Q: What surface does the binder cover? The target is a DUF4358 domain-containing protein from Eubacteriales, possibly just one domain of it, and the binder is a nanobody.

Target: MKKIMGFVAALALSAAIFSGCQSSKDITIDVNALADDLKNSIEFVDTLSESKDSAFFDIYEIDDTDIKVKKNYVGSATSEEITVIEAVDQDAAKRVNEAVELHLADYIDQFQDYAPEQVPKLQNPVFMQKGKYVILCVSDDNDTAKETIEKYTNSATTG

Starting nanobody: QVQLVESGGGSVQPGESLRLSCQASGRGFKYITMAWYRQAPGKQRELVARITKRGRTIYGDSAWGRFTISRDNTRNTVYLQMTSLNVEDTAVYYCNGIIPNLENRLDLDDYWGRGTQVTVSS

The predicted pose of the binder on its target:
């Protein structure tokens, strides 16, 4: 109960989502540039590699007709990950956001048995929906992740 | 460490139906993408149907409109309901499971049953 409530509370980075939804419905994010900036700015424990499309769609169970552009970097031995998705529209982004929440819940359950030390970062990710974009960063450095994402979601800089 | 055991194969006449079952043992069935493949003598193994952990289905060309894949997570079982069978459906049918590899997240673990024979002849 507490871990699940903590996870929901951590995912309630919805304060960022609420702020983003009001101010960012016309915003454009370069998905590849943001994903690469996150990968380069955060000192990950793992070496992150780009997933293949078949693994991405099998693991995340996102309908490919909902996605316009995506970038997914995953650690091979940790729960670390970067996922940046441009959905086709805002309704598709809600479906994508829900699928990512389910993915996180699945991994929390699986890592609890396999490598429980990986679970805290899955329970407290940087995770948000901003207009038609869904952004997830699982790392040990949420401050850097948030600062990096803000470069792309604050309208003063478009890129 | 997932074991898959197929059942329900047998001999039938053209036009008849069969239901195949695949029982999974081990943990984590609810995270496994399950599939049925088949292989006729002298042919390559081909996808018949796939069902994801969330119940989305994909059918191979040979199965479209005639076969239905389903799963029951409380029984750790996947089913293939086959209708309107014809002689070209004669094959060994294999259950397949794919689960994320947590030791290397770029890889998936791939499990196969031993197969069950389906024979359609008049």
């Amino acid at each position: 109960m507490k871990k699940i409530m903590g996870f929901v509370a951590a995912l309630a980075l919805s304060a960022a989502i609420f702020s983003g939804c009001q101010s960012s419905k016309d915003i454009t994010i370069d998905v590849n540039a943001l994903a690469d900036d996150l990968k380069n700015s955060i000192e990950f424990v793992d070496t992150l590699s780009e997933s293949k499309d078949s693994a991405f769609f099998d693991i995340y169970e996102i309908d490919d007709t909902d996605i316009k552009v995506k970038k997914n970097y995953v650690g091979s031995a940790t729960s670390e990950e970067i996922t940046v998705i441009e959905a086709v529209d805002q309704d598709a982004a809600k479906r994508v956001n829900e699928a990512v929440e389910l993915h996180l819940a699945d991994y929390i359950d699986q890592f609890q048995d396999y490598a429980p030390e990986q679970v805290p970062k899955l329970q407290n990710p940087v995770f948000m929906q901003k207009g038609k974009y869904v952004i997830l960063c699982v790392s040990d450095d949420n401050d850097t992740a948030k600062e990096t994402i803000e470069k792309y979601t604050n309208s003063a800089t478009t890129g | 460490q997932v074991q898959l055991v197929e059942s329900g194969g047998g001999s039938v006449q053209p036009g008849e139906s069969l239901r195949l079952s695949c029982q999974a043992s081990g943990r984590g069935f609810k995270y496994i993408t399950m599939a049925w493949y088949r292989q006729a003598p002298g042919k390559q193994r081909e996808l018949v149907a796939r069902i994801t952990k969330r119940g989305r289905t994909i059918y191979g060309d040979s199965a479209w409109g005639r076969f239905t894949i389903s799963r029951d997570n409380t029984r750790n079982t996947v089913y293939l309901q086959m209708t309107s069978l014809n002689v070209e459906d004669t094959a060994v049918y294999y259950c397949n499971g794919i689960i994320p590899n947590l030791e290397n997240r770029l890889d998936l673990d791939d499990y196969w049953g031993r197969g069950t024979q389906v024979t359609v002849s008049s």

A: It covers a largely acidic patch of helices, loops and strand edges, with hydrophobic side chains among the charges. Residues are numbered sequentially along each chain, without an antibody numbering scheme. All structures and binding outcomes here are predictions, with no affinity measurements behind them.

Q: The first candidate is L106Q in CDR3, where the leucine rests against target S49. What happens?

A: Predicted affinity increases, and this becomes the working design. Glutamine keeps S49, reaches target V74, and forms a backbone-to-backbone hydrogen bond with target K52. That main-chain pairing may help secure the loop.

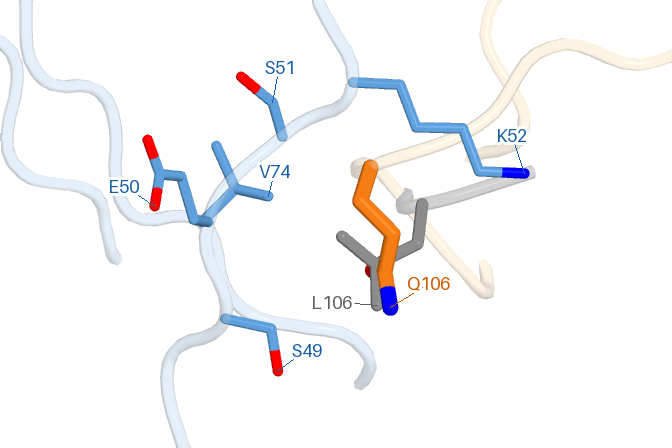
L106Q beside target S49, K52 and V74, with the old side chain gray, the new one orange and target residues blue. Each close-up shows one of several predicted models, with close polar atoms joined by dashes; a bond that most other predictions lack is treated as absent in the text.

Q: What about Q106A, trimming the side chain that touches target S49 and V74?

A: Computed binding is about the same, and Q106 stays. Alanine gives up the packing but retains the bond to target K52, suggesting that the backbone matters more here.

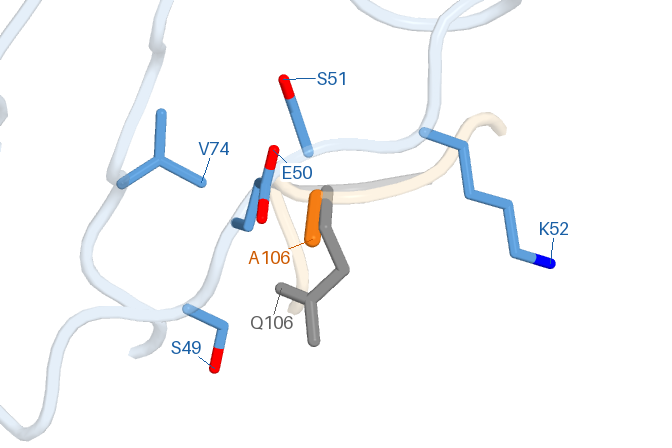
Q106A near target S49, K52 and V74.

Q: And R54A+Q106T? In CDR2, R54 forms salt bridges with target E61 and D106, bonds to the Y60 backbone and touches target L102. Q106 contacts target S49, K52 and V74.

A: The pair is predicted to weaken binding. Threonine keeps the K52 bond and lies along target S49, E50 and S51, while alanine retains only a backbone bond to E61. Losing the salt bridges is a plausible cause, but neither replacement is tested alone.

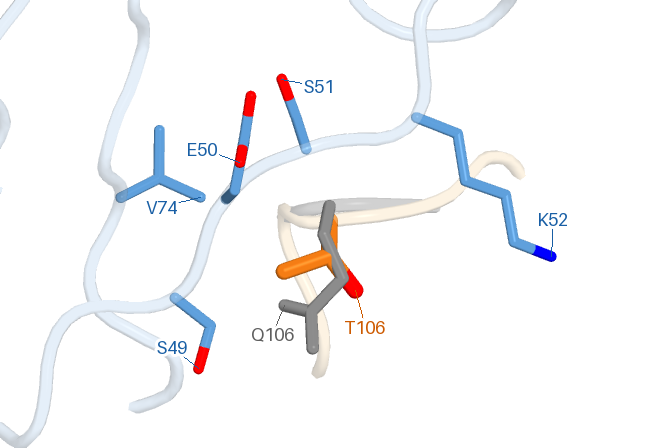
Q106T near target S49, E50, S51 and K52.

Q: How does I58S+E103D fare? I58 in CDR2 has no lasting target contact, and E103 in CDR3 leans on target Y114.

A: Computed binding goes up, and both replacements join the working design. The shorter aspartate still touches Y114 and adds a hydrogen bond to it, while serine makes no lasting contact. The bond may help, though the credit cannot be assigned to either replacement.

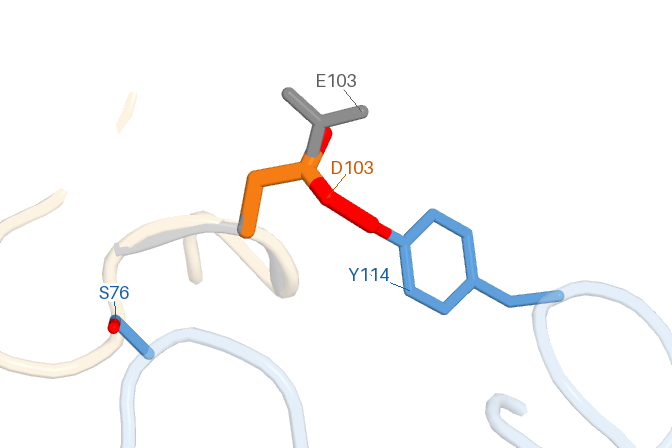
E103D with target S76 and Y114.

Q: P100 in CDR3 sits against target I59. What does P100V do?

A: It is computed to be favorable and is carried forward. Valine touches target A55 and D58 as well as I59, so its branched side chain probably fits this helix face more fully. Nearby, binder R105 gains contacts with target S51 and G75 but loses its E81 salt bridge, and binder D103 leaves Y114.

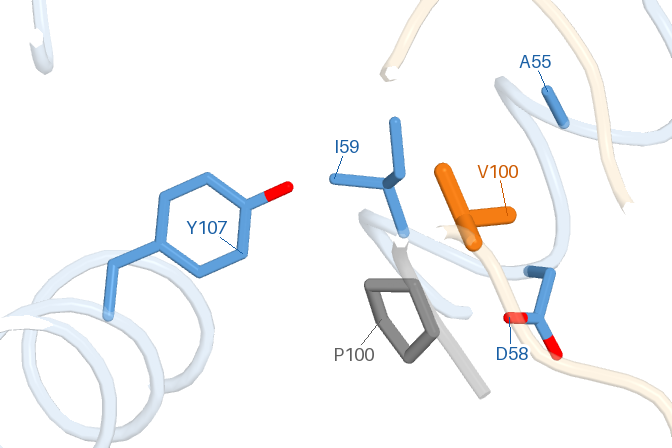
P100V with target A55, D58, I59 and Y107.

Q: K53 in CDR2 forms a salt bridge with target E61 and bonds to the D58 backbone. What about K53R?

A: This candidate is predicted to bind worse. Arginine keeps those interactions and adds target I59 and a D106 salt bridge, but binder V100 loses target A55 and D58. The larger group may shift the neighboring packing, so extra salt bridges need not pay off.

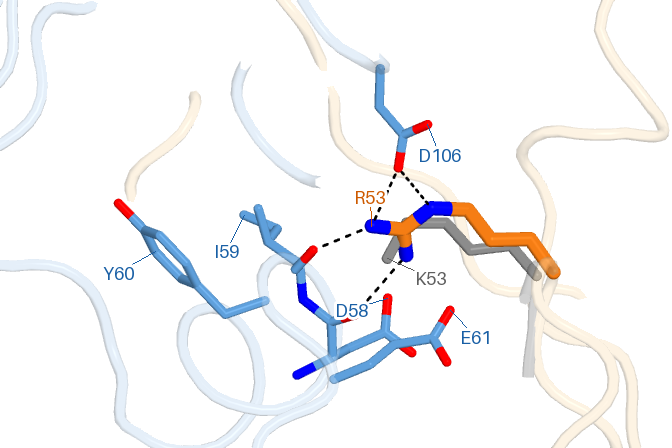
K53R with target D58, I59, E61 and D106.

Q: Next door, T52 packs against target E61 and hydrogen-bonds to it. How does T52N do?

A: Predicted affinity decreases sharply. Asparagine keeps both kinds of contact, so its own interactions do not explain the drop. Binder T33 and K53 lose their bonds to target D58, and K53 its E61 salt bridge, which may mean threonine's shape positions its neighbors.

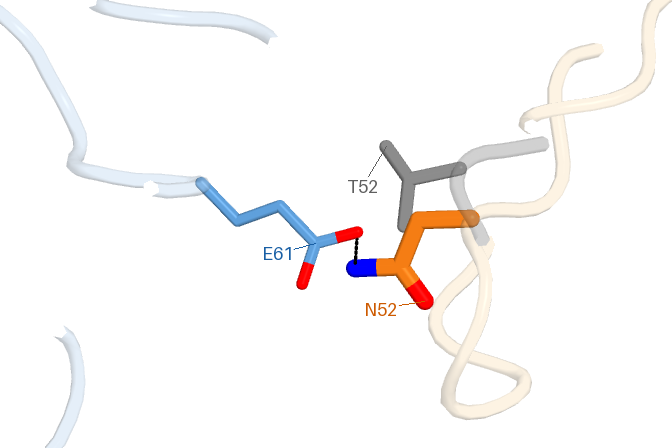
T52N beside target E61.

Q: In CDR1, Y31 hydrogen-bonds to target D109 and lies against Q110. What comes of Y31P?

A: Computed binding goes down steeply. Proline makes no steady contact with the target, and binder T33 and K53 lose their bonds to target D58. Proline cannot donate a hydrogen bond and restricts the backbone, and either could contribute.

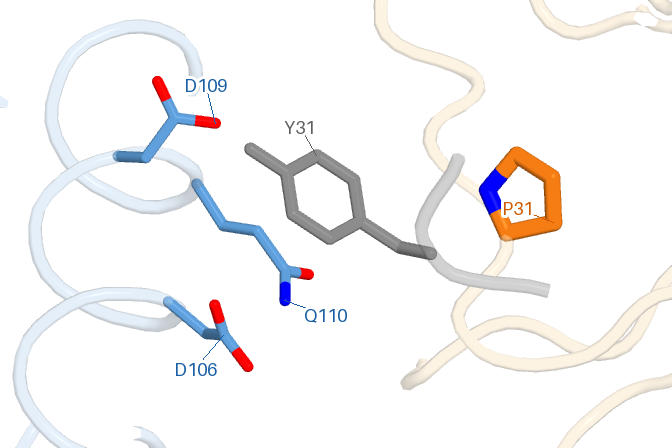
Y31P near target D106, D109 and Q110.

Q: What about T52V, at the threonine that bonds to target E61?

A: It is predicted to weaken binding greatly. Valine has a similar shape and still touches E61, but has no hydroxyl to bond with it. The bonds from binder T33 and K53 to target D58 vanish again. Taken with asparagine, this suggests the site needs both threonine's shape and its hydroxyl.

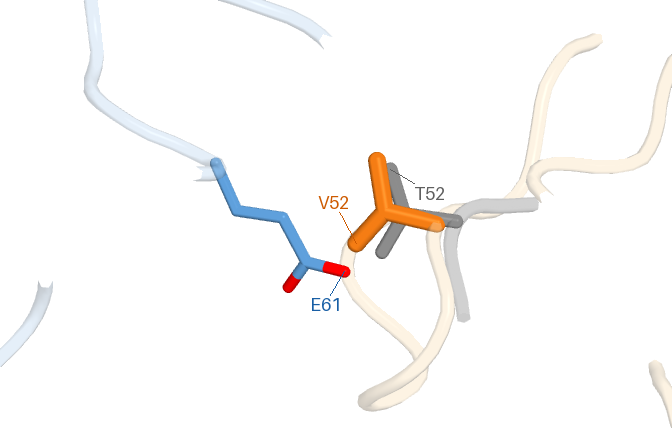
T52V beside target E61.

Q: And Y31K, replacing the tyrosine that meets target D109 and Q110?

A: This is computed to be strongly unfavorable. Lysine only grazes target D106 and keeps neither of tyrosine's contacts. A positive charge near acidic residues is apparently no substitute for a well-placed ring and hydrogen bond.

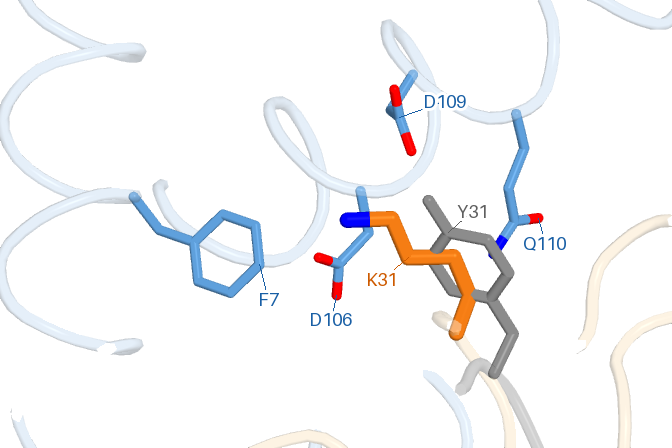
Y31K near target D106, D109 and Q110.

Q: L108 in CDR3 touches target S54. What is the result of L108Y?

A: The candidate is predicted to bind far worse. Tyrosine touches both S54 and A55 of the target, but binder T33 and K53 lose their bonds to target D58, and R54 its bond to target Y60. The bulky ring may push the other loops out of position.

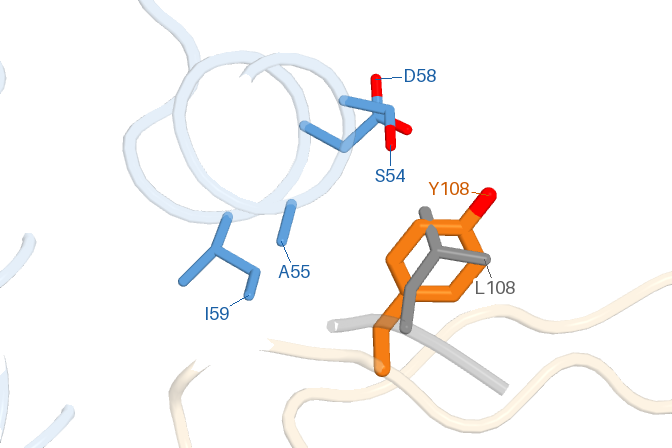
L108Y with target S54, A55, D58 and I59.

Q: How about Y31W+T33S, both in CDR1? Y31 contacts target D109 and Q110, and T33 hydrogen-bonds to target D58.

A: Predicted affinity decreases. Tryptophan lies against D109 and Q110 without a hydrogen bond, serine has no lasting contact, and binder K30 loses its salt bridge with target D109. The missing polar contacts could explain it, but the two replacements cannot be separated here.

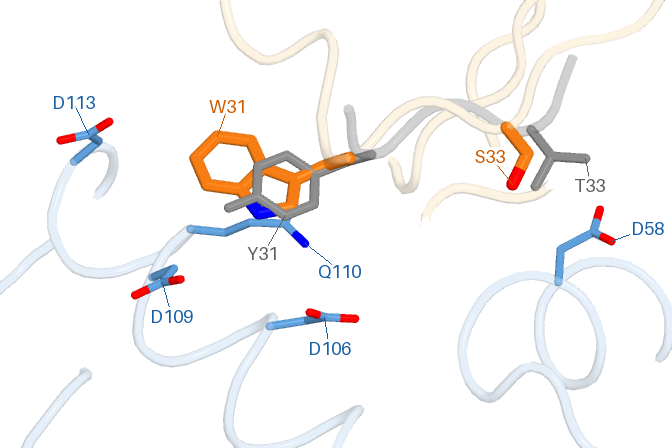
Y31W+T33S with target D58, D109 and Q110.

Q: In the current working design, Q106 touches target S49, E50 and V74 and bonds to the K52 and V74 backbones. What does Q106A do in this setting?

A: Computed binding is essentially unchanged, and glutamine is retained. Alanine again keeps only the main-chain bond to target K52, so glutamine's side-chain contacts seem dispensable.

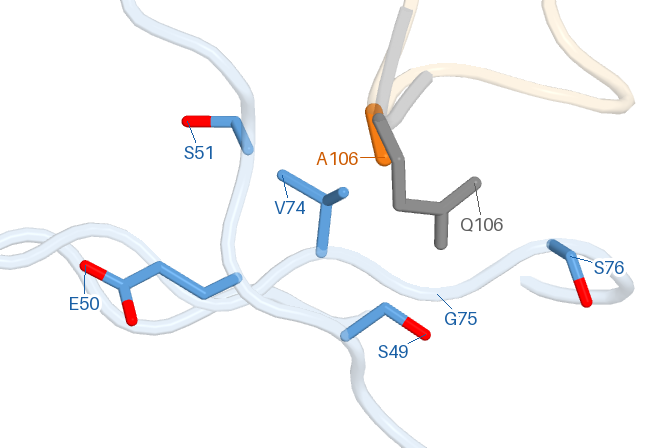
Q106A near target S49, E50 and V74.

Q: Binder L102 in CDR3 nestles among target Y107, Q110, F111 and Y114. What happens with L102Y?

A: Computed binding goes down by a wide margin. Tyrosine keeps contact only with Y114. The mostly aromatic pocket probably suits a compact aliphatic group and cannot accommodate the longer, rigid ring.

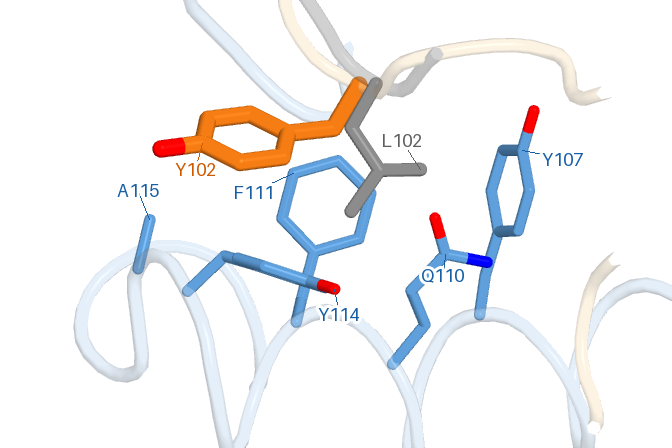
L102Y with target Y107, Q110, F111 and Y114.

Q: And L102Q, at the same leucine among target Y107, Q110, F111 and Y114?

A: That is predicted to weaken binding severely. Glutamine also touches only Y114, although it is close to leucine in size. Burying a polar amide is probably costly, so the pocket appears to select for both shape and hydrophobicity.

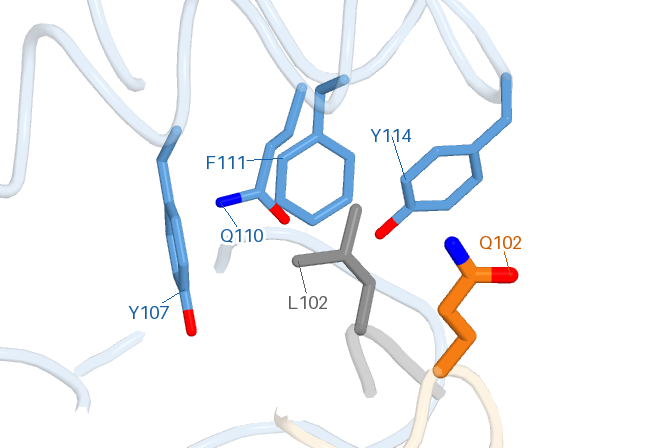
L102Q with target Y107, Q110, F111 and Y114.

Q: What does Y31H do to tyrosine's hydrogen bond with target D109 and its packing against Q110?

A: Predicted affinity holds about level, and Y31 stays. Histidine preserves both, also packs against D109 and adds a bond to target D106, though binder V100 and L102 lose some packing. Unlike proline and lysine, it offers a flat ring that donates a hydrogen bond, which is probably what this position needs.

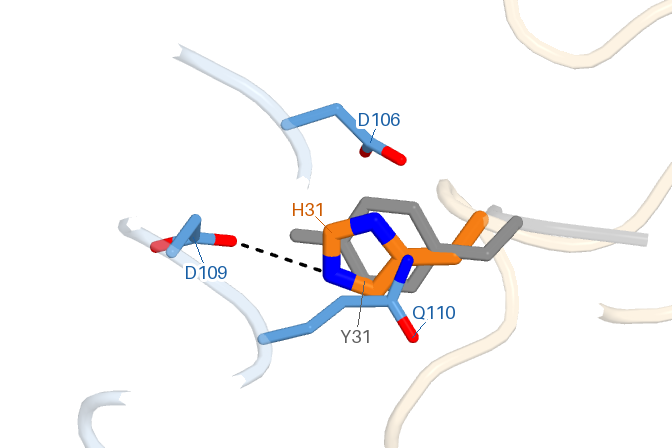
Y31H with target D106, D109 and Q110.

Q: Q106L restores the starting residue, where glutamine contacts target S49, E50, K52 and V74. How does it fare?

A: It is computed to be unfavorable. Leucine touches S49 and V74 but lacks the backbone bond to K52. Glutamine and alanine both make that bond, which supports the inference that it matters more than side-chain packing here.

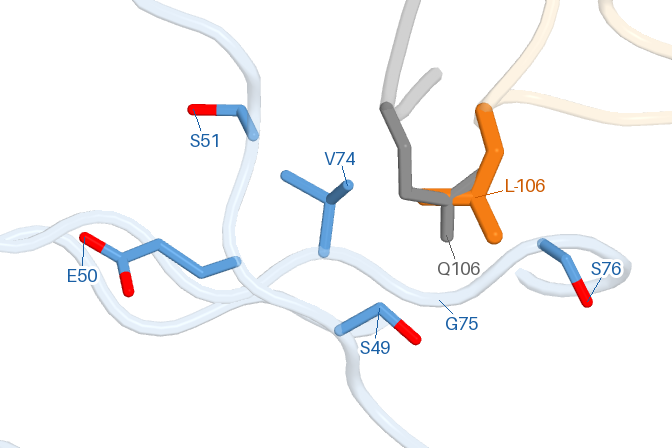
Q106L near target S49, E50 and V74.

Q: What about Y31W+K53R? Y31 meets target D109 and Q110, while K53 engages target D58 and E61.

A: Together they are predicted to bind much worse. Tryptophan again packs without bonding to D109. Arginine adds target I59 and D106, while binder V100 again loses target A55 and D58. The drop exceeds that of K53R alone, suggesting that tryptophan adds a cost of its own in this pairing.

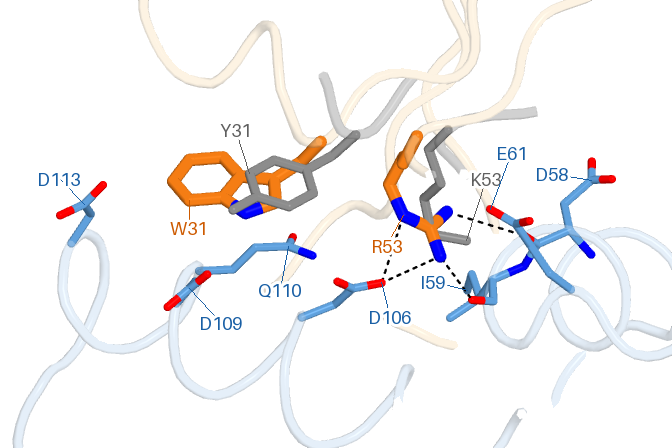
Y31W+K53R with target D58, E61, D106, D109 and Q110.

Q: Which design comes out best overall?

A: The one carrying I58S+P100V+E103D+L106Q. It is predicted to bind far better than the starting nanobody, and its interface is modelled with confidence.

Final nanobody: QVQLVESGGGSVQPGESLRLSCQASGRGFKYITMAWYRQAPGKQRELVARITKRGRTSYGDSAWGRFTISRDNTRNTVYLQMTSLNVEDTAVYYCNGIIVNLDNRQDLDDYWGRGTQVTVSS

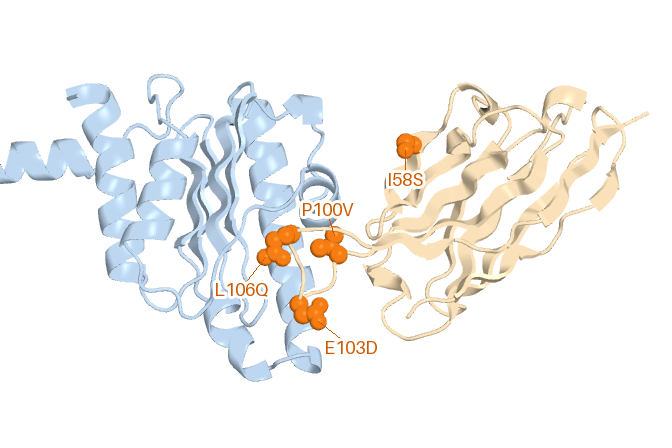
The final complex, with the target pale blue, the binder pale orange and side chains that differ from the start as orange spheres.

Q: What does this target want from a binder?

A: The predictions favor precisely placed polar groups along its acidic residues. Binder K30 pairs with target D109, and position 31 suits a ring that hydrogen-bonds to D109, either tyrosine or histidine. Binder T33 bonds to target D58, while T52, K53 and R54 gather around target E61, with R54 also reaching D106. Threonine is preferred at 52 and lysine at 53; the evidence for T33 and R54 comes only from paired replacements.

In CDR3, they favor compact hydrophobic side chains: valine at 100 against target A55, D58 and I59, and leucine at 102 in the pocket of target Y107, Q110, F111 and Y114. Binder R105 bonds to the backbone around target G75, T78 and E80. Position 106 suits glutamine or alanine, both of which allow main-chain pairing with target K52.

The replacements to avoid, on these predictions, are proline or lysine at 31 and probably tryptophan too, asparagine or valine at 52, arginine at 53, tyrosine or glutamine at 102, leucine at 106 and tyrosine at 108. Added bulk or charge can win a local contact while costing others nearby.